Designing a minibinder against an Immunity protein 63 domain-containing protein

The target is an Immunity protein 63 domain-containing protein from unclassified Pseudodesulfovibrio.

Target sequence: MKTIKELQNELLRIGQIINANEDYLRIGEGVDVIIDVKIHGDEYHYIVIERGNEQKRIITNSSFELMFLFISSAAFSLSSRYAANNKIPGQDFRRLMFQHYLELLRRIGPRWEKRGQQKIDEILKKYPYEDE

Starting binder: MSIREEVLEYARKEAELLFEKVKDIEDPWEQKMTIMEYQAELDIKVENYLISQGASSKEINRILVSVAGVVKLYLIKKLRELR

Here is the predicted structure of the unmutated complex.
Amino acid sequence: MKTIKELQNELLRIGQIINANEDYLRIGEGVDVIIDVKIHGDEYHYIVIERGNEQKRIITNSSFELMFLFISSAAFSLSSRYAANNKIPGQDFRRLMFQHYLELLRRIGPRWEKRGQQKIDEILKKYPYEDE
Amino acid sequence: MSIREEVLEYARKEAELLFEKVKDIEDPWEQKMTIMEYQAELDIKVENYLISQGASSKEINRILVSVAGVVKLYLIKKLRELR
């Protein structure tokens, strides 16, 4: 189990590798939306709070999965901007976005890239690419 | 009005337009992707404007997070009201 401080330090370190906006990676900080983490026994609770109201709670005993929740969100933000800046007419926006998302995660490490590919595969199974 | 307040006011107006664009999209994933694409384009516009005004990278990053928060909160509220 990692402490909240260890999680925060690791998230910021990883964020630097992909040049993420660090404000997306801060635990328990924010103005309008706060992502908090609580430790209950051997479980991490990832909690989305909007104006003081809990909106979502995800429970995991894996520090990797917990950190992936933060890092995946930051990587999607970066990759959506990359895709918007490099739009290819007639191509599904997600093709370039997902390609860049995986490139960012590969910079962190192969475990991160594999987990990100898994996330993308789940999305595409439900919502295949639609070029036009 | 400060540059931050000006940008956040612009973001609120853009959130209203985005809601009108997506409120009738029935497929939840299509709705989510439309929002994400719109937000990415909005972030680019805000960043370019802030650069033109001489804002530092730290100021830009902080304001972009606030912009994303304002838009998301507005959409969550309005989309819940439709249900």

All structures and binding effects here are model predictions, not experimental findings.

Step 1 is M33->D + I44->T. In the binder's second helix, M33 rests against the target's R94, and I44 against its A84 and N85. The pair renders the binder less potent in the prediction, and the starting design stays the baseline. No reliable complex emerges, possibly because both substitutions replace hydrophobic packing surface with shorter, polar side chains.

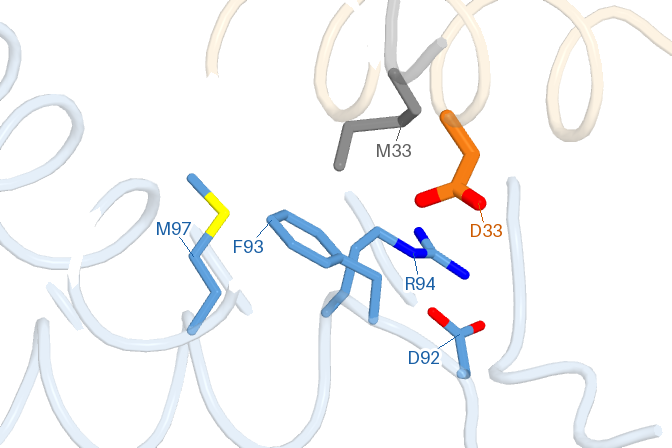
M33->D near the target's F93, R94 and M97, with the old side chain gray, the new one orange and target residues blue. Each close-up shows one of several predicted models, with close polar atoms joined by dashes; the discussion ignores those that don't recur across predictions.

Step 2 is D43->Q + E47->R + L73->K. The binder's D43 touches the target's R81, E47 forms a salt bridge with that arginine, and L73, in the third helix, contacts the target's V33 and E50. What this set produces is weaker predicted binding, and it is dropped. The binder cannot be placed with confidence. Removing acids and adding a positive charge beside R81 is a plausible cause.

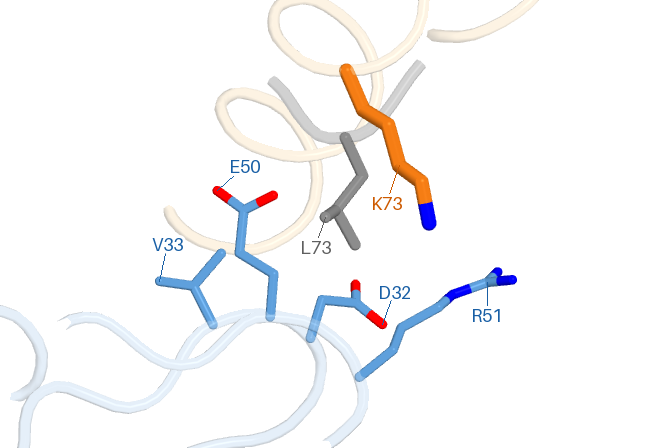
L73->K with the target's D32, V33, E50 and R51.

Step 3 is M36->Y + N61->Y. The binder's M36 lies against the target's M97, while N61 hydrogen-bonds to the target's N21 through a backbone contact. Compared with the baseline, the variant is predicted to bind worse and is set aside. Its docking is uncertain; either aromatic ring may be too bulky for its site.

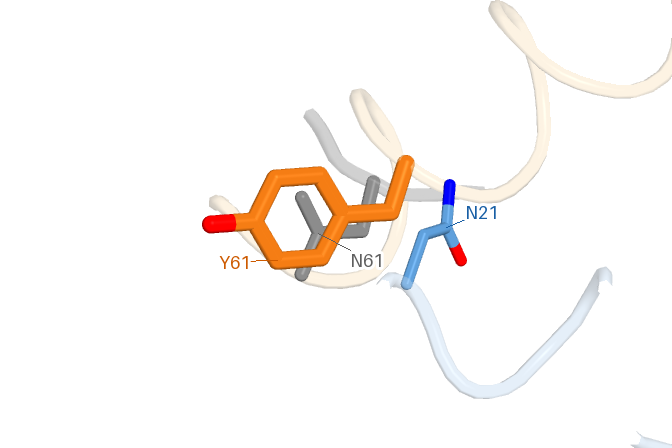
N61->Y beside the target's N21.

Step 4 is D27->P + E59->Q + L82->A. The binder's loop residue D27 grazes the target's Y127, while E59 and L82, in the third helix, make no lasting contact. For this variant, predicted binding strength grows, and it becomes the baseline. None of the new residues holds onto the target, and M33 loses its packing on the target's R94, so contacts do not explain the gain. Proline might stiffen the loop.

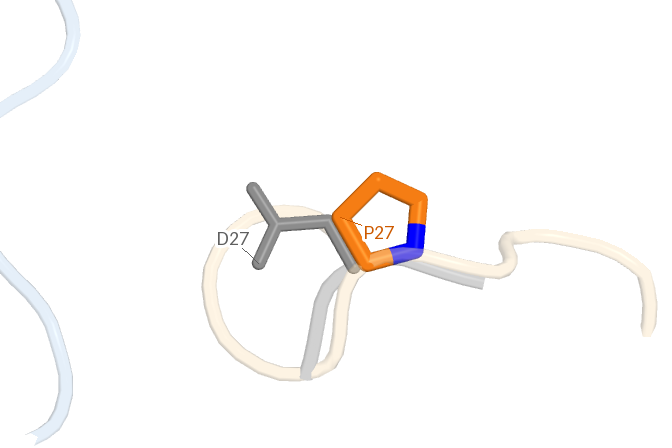
D27->P, with the old binder overlaid on the new pose and no target residue near enough to draw.

Step 5 is R4->L + E47->M. In the first helix, R4 touches the target's V31 and pairs with its D32; E47 pairs with the target's R81. Set against the baseline, the variant's predicted binding is far inferior, and it is discarded. No dependable pose is found. Each substitution removes a salt bridge, and either loss could be responsible.

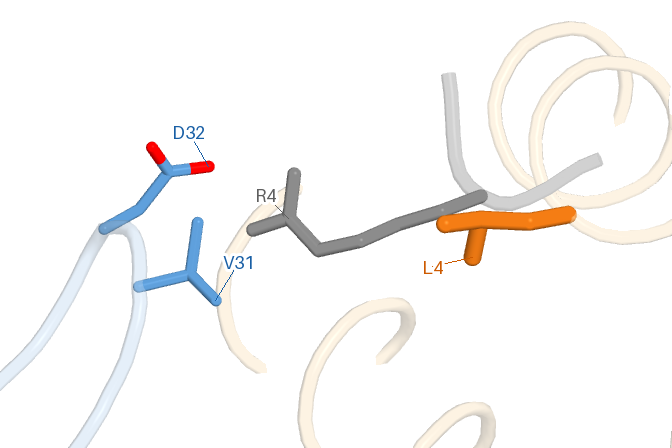
R4->L with the target's V31 and D32.

Step 6 is W29->Y + L73->T. W29, in the second helix, sits against the target's Y127 and E130, and L73 against its V33 and E50. Relative to the baseline, the pair seems to strongly favor complex formation in the model, and both are carried forward. Y29 stacks against the target's Y127 and R94 and hydrogen-bonds to R94, while T73 touches its R51. The binder's M33 regains the target's R94, M36 reaches S80, and K72 forms a salt bridge with E50. Tyrosine plausibly suits this site by offering both a ring and a hydroxyl, though its effect is not isolated.

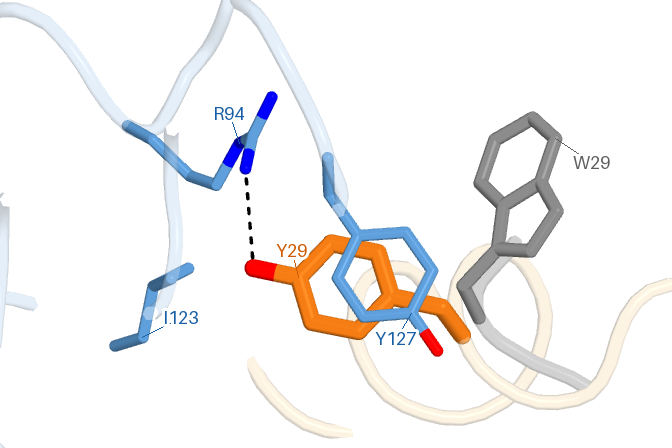
W29->Y with the target's R94, I123 and Y127, the old binder overlaid on the new pose.

Step 7 is Y29->F + E37->K. Y29 hydrogen-bonds to the target's R94, while E37, in the same helix, pairs with its K87 and lies against its F93. The substitutions render the binder much less potent in the prediction and are not kept. F29 contacts the target's R94, I123 and Y127 without the hydrogen bond, and K37 retains only F93. Packing alone probably cannot replace the lost polar interactions.

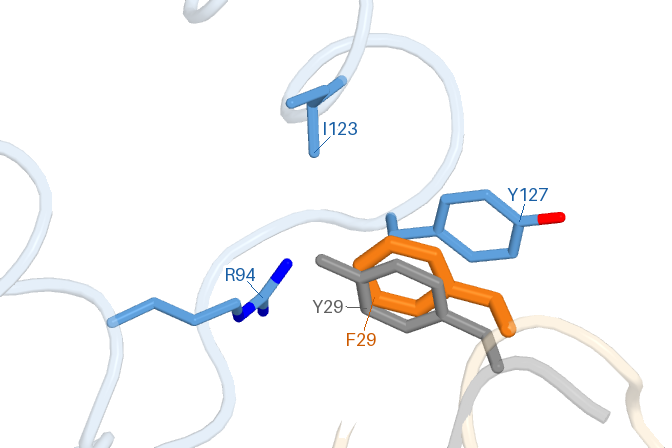
Y29->F among the target's R94, I123 and Y127.

Step 8 is E37->P + A40->S. E37 engages the target's K87 and F93, and A40, a helical turn away, fits against its S80 and R81. What this pair produces is much weaker predicted binding, so the baseline stands. The model settles on no trustworthy complex. Proline removes the charge and probably distorts the helix, which makes the serine hard to judge.

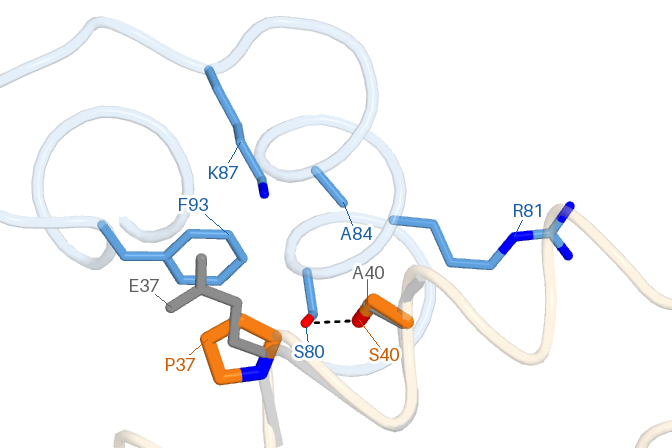
E37->P + A40->S with the target's S80, R81, A84, K87 and F93.

Step 9 is S57->K + T73->L. In the third helix, S57 has no stable target contact, and T73 touches the target's R51. The prediction comes out better than for the baseline, and this variant takes its place. K57 also makes no stable contact, while the restored L73 spans the target's D32, E50 and R51. Leucine's longer reach is the likelier contributor, which suggests that the gain in step 6 owed more to tyrosine than to threonine.

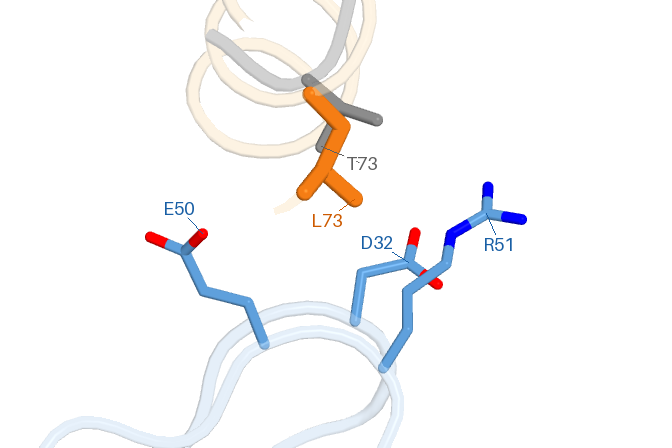
T73->L with the target's D32, E50 and R51.

Step 10 is A40->D + V65->R. A40 nestles against the target's S80 and R81, and V65, in the third helix, against its D23 and Y24. For this variant, predicted binding strength shrinks sharply, and it is dropped. The binder adopts a different pose, in which neither new residue keeps contact. Although opposite charges lie near both sites, these spots probably lack room for larger, charged side chains.

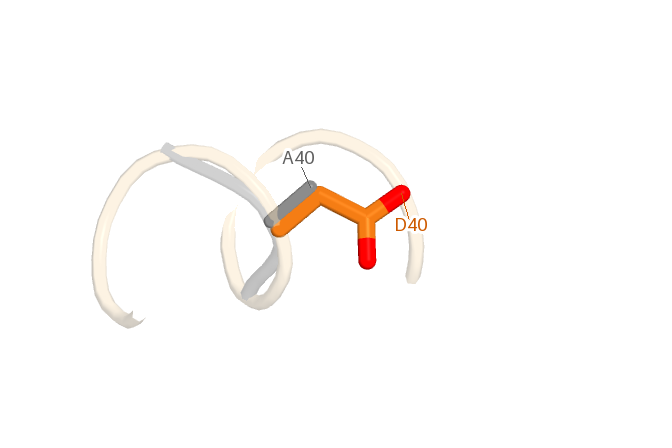
A40->D, with the old binder overlaid on the new pose and no target residue within drawing range.

Step 11 is Y29->F + M36->L + L73->V. Y29 hydrogen-bonds to the target's R94, M36 touches its S80 and M97, and L73 covers its D32, E50 and R51. Set against the baseline, the variant's computed binding is far inferior, and it is not retained. L36 keeps the same partners, but V73 no longer reaches the target's E50, and F29 packs without the hydrogen bond. That bond is also missing in step 7, which points to the hydroxyl without proving its role.

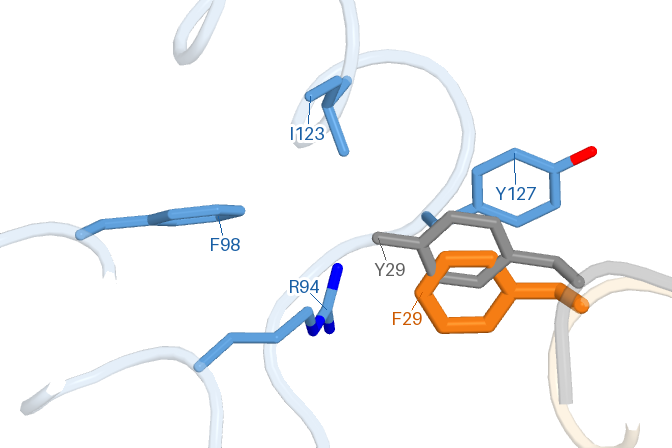
Y29->F with the target's R94, F98, I123 and Y127.

Step 12 is E37->T + E41->D. Both glutamates form salt bridges with the target's K87, and E37 also touches its F93. Relative to the baseline, the pair seems to strongly disfavor complex formation in the model and is discarded. D41 keeps its bridge, but T37 only brushes its partners. The pose shifts, costing the binder's M36, A40 and I44 some packing and bringing its R12 near the target's like-charged R51. New polar contacts from the binder's R4 and Y29 apparently cannot compensate for the shorter side chains.

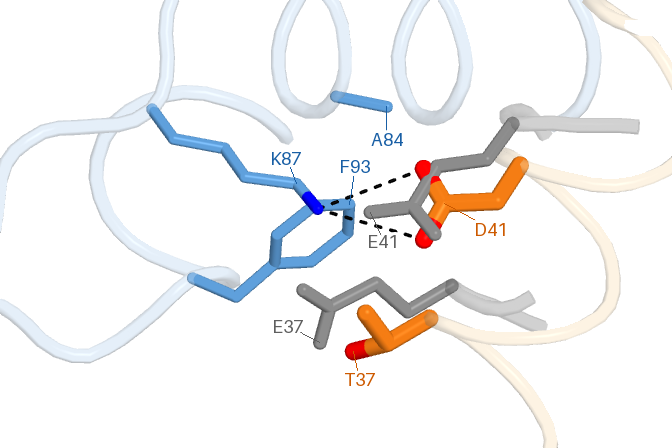
E37->T + E41->D with the target's A84, K87 and F93.

Step 13 is Y29->E + E47->R. Y29 engages the target's R94 and Y127, and E47 pairs with its R81. This renders the binder far less potent in the prediction, leaving the baseline unchanged. In a shifted pose, E29 loses the target's R94 and approaches its E130, while R47 lies against its R81. Like-charge repulsion at both sites is a likely cause.

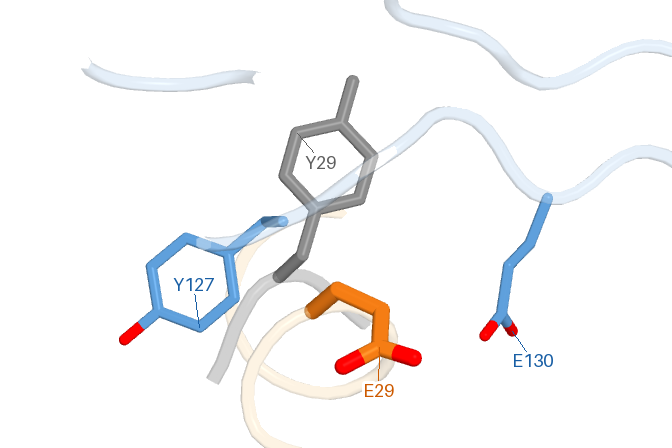
Y29->E with the target's Y127 and E130, the old binder overlaid on the new pose.

Step 14 is E37->I + A40->G + N61->R. E37 contacts the target's K87 and F93, A40 its S80 and R81, and N61 its N21. What these produce is much weaker predicted binding, and none is kept. R61 preserves the backbone hydrogen bond, but I37 loses the salt bridge and G40 hardly reaches the target. The binder's Y29 and K72 also lose their polar links. The changes in the second helix look the likelier cause, especially as glycine tends to loosen helices.

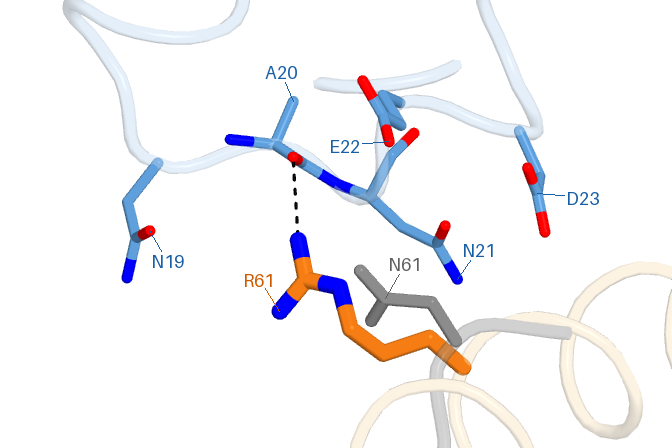
N61->R beside the target's N19, A20, N21, E22 and D23.

Step 15 is E47->L + A68->L + L73->F. E47 pairs with the target's R81; in the third helix, A68 skims its Y24 and L73 covers its D32, E50 and R51. Predicted binding is roughly equivalent to that of the baseline, which stays. L47 gives up the salt bridge, while L68 presses against the target's Y24 and F73 additionally reaches its V33. Other contacts rearrange. Added packing may offset the lost bridge, or that bridge may matter little.

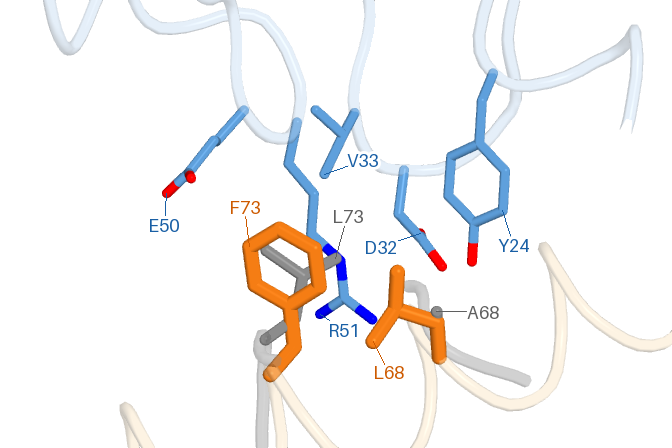
A68->L + L73->F with the target's Y24, D32, V33, E50 and R51.

Step 16 is E47->D + K58->M. E47 pairs with the target's R81, and K58, in the third helix, just touches its D23. For this variant, predicted binding strength persists at about the same level, and the baseline is retained. D47 still bridges to R81 and M58 remains marginal, so acid length seems to matter little here.

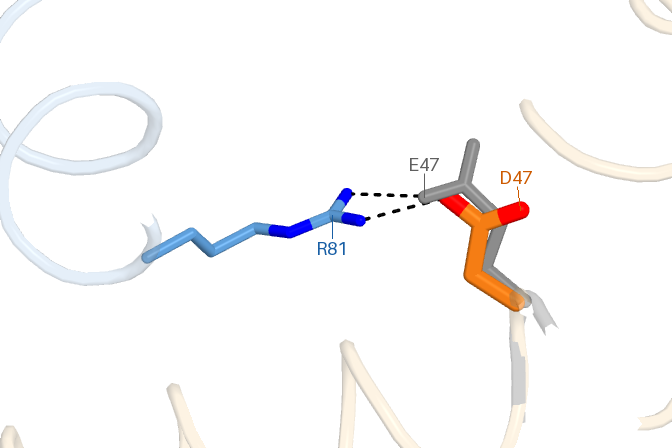
E47->D beside the target's R81.

The best design is the one from step 9, carrying D27->P + W29->Y + S57->K + E59->Q + L82->A relative to the start. It is predicted to bind far better than the starting binder, with a confidently modelled interface.

Final binder: MSIREEVLEYARKEAELLFEKVKDIEPPYEQKMTIMEYQAELDIKVENYLISQGASKKQINRILVSVAGVVKLYLIKKLREAR

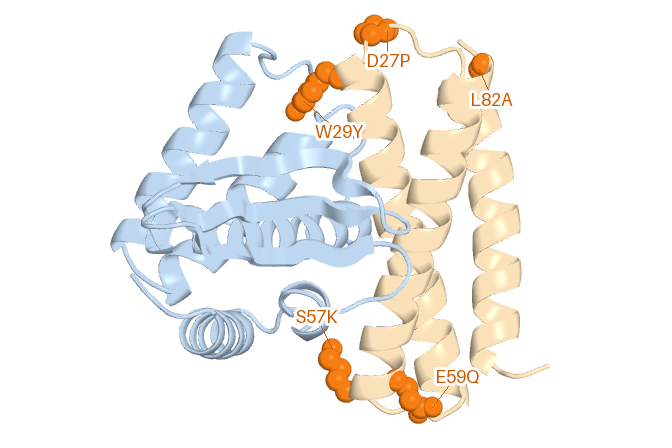
The final complex, with the target pale blue, the binder pale orange and side chains that differ from the start as orange spheres.

The predictions favor an interface carried by the binder's second and third helices, though no substitution is tested alone. In the second helix, they favor tyrosine at 29 for the target's R94 and Y127, glutamates at 37 and 41 for its K87, and an acid at 47 for its R81, although leucine there is tolerated alongside added packing elsewhere. Nonpolar residues fill the gaps: M33 on the target's R94, M36 on its S80 and M97, a small A40 on its S80 and R81, and I44 on its A84 and N85.

In the third helix, the favored arrangement has N61 at the target's N21, a compact V65 on its D23 and Y24, K72 paired with its E50, and leucine, or possibly phenylalanine, at 73 over its D32, E50 and R51. The predictions argue against removing the hydroxyl at 29, replacing the glutamate at 37, putting arginine opposite the target's R81, placing charges at 40 and 65, or introducing proline or glycine into the middle of the second helix.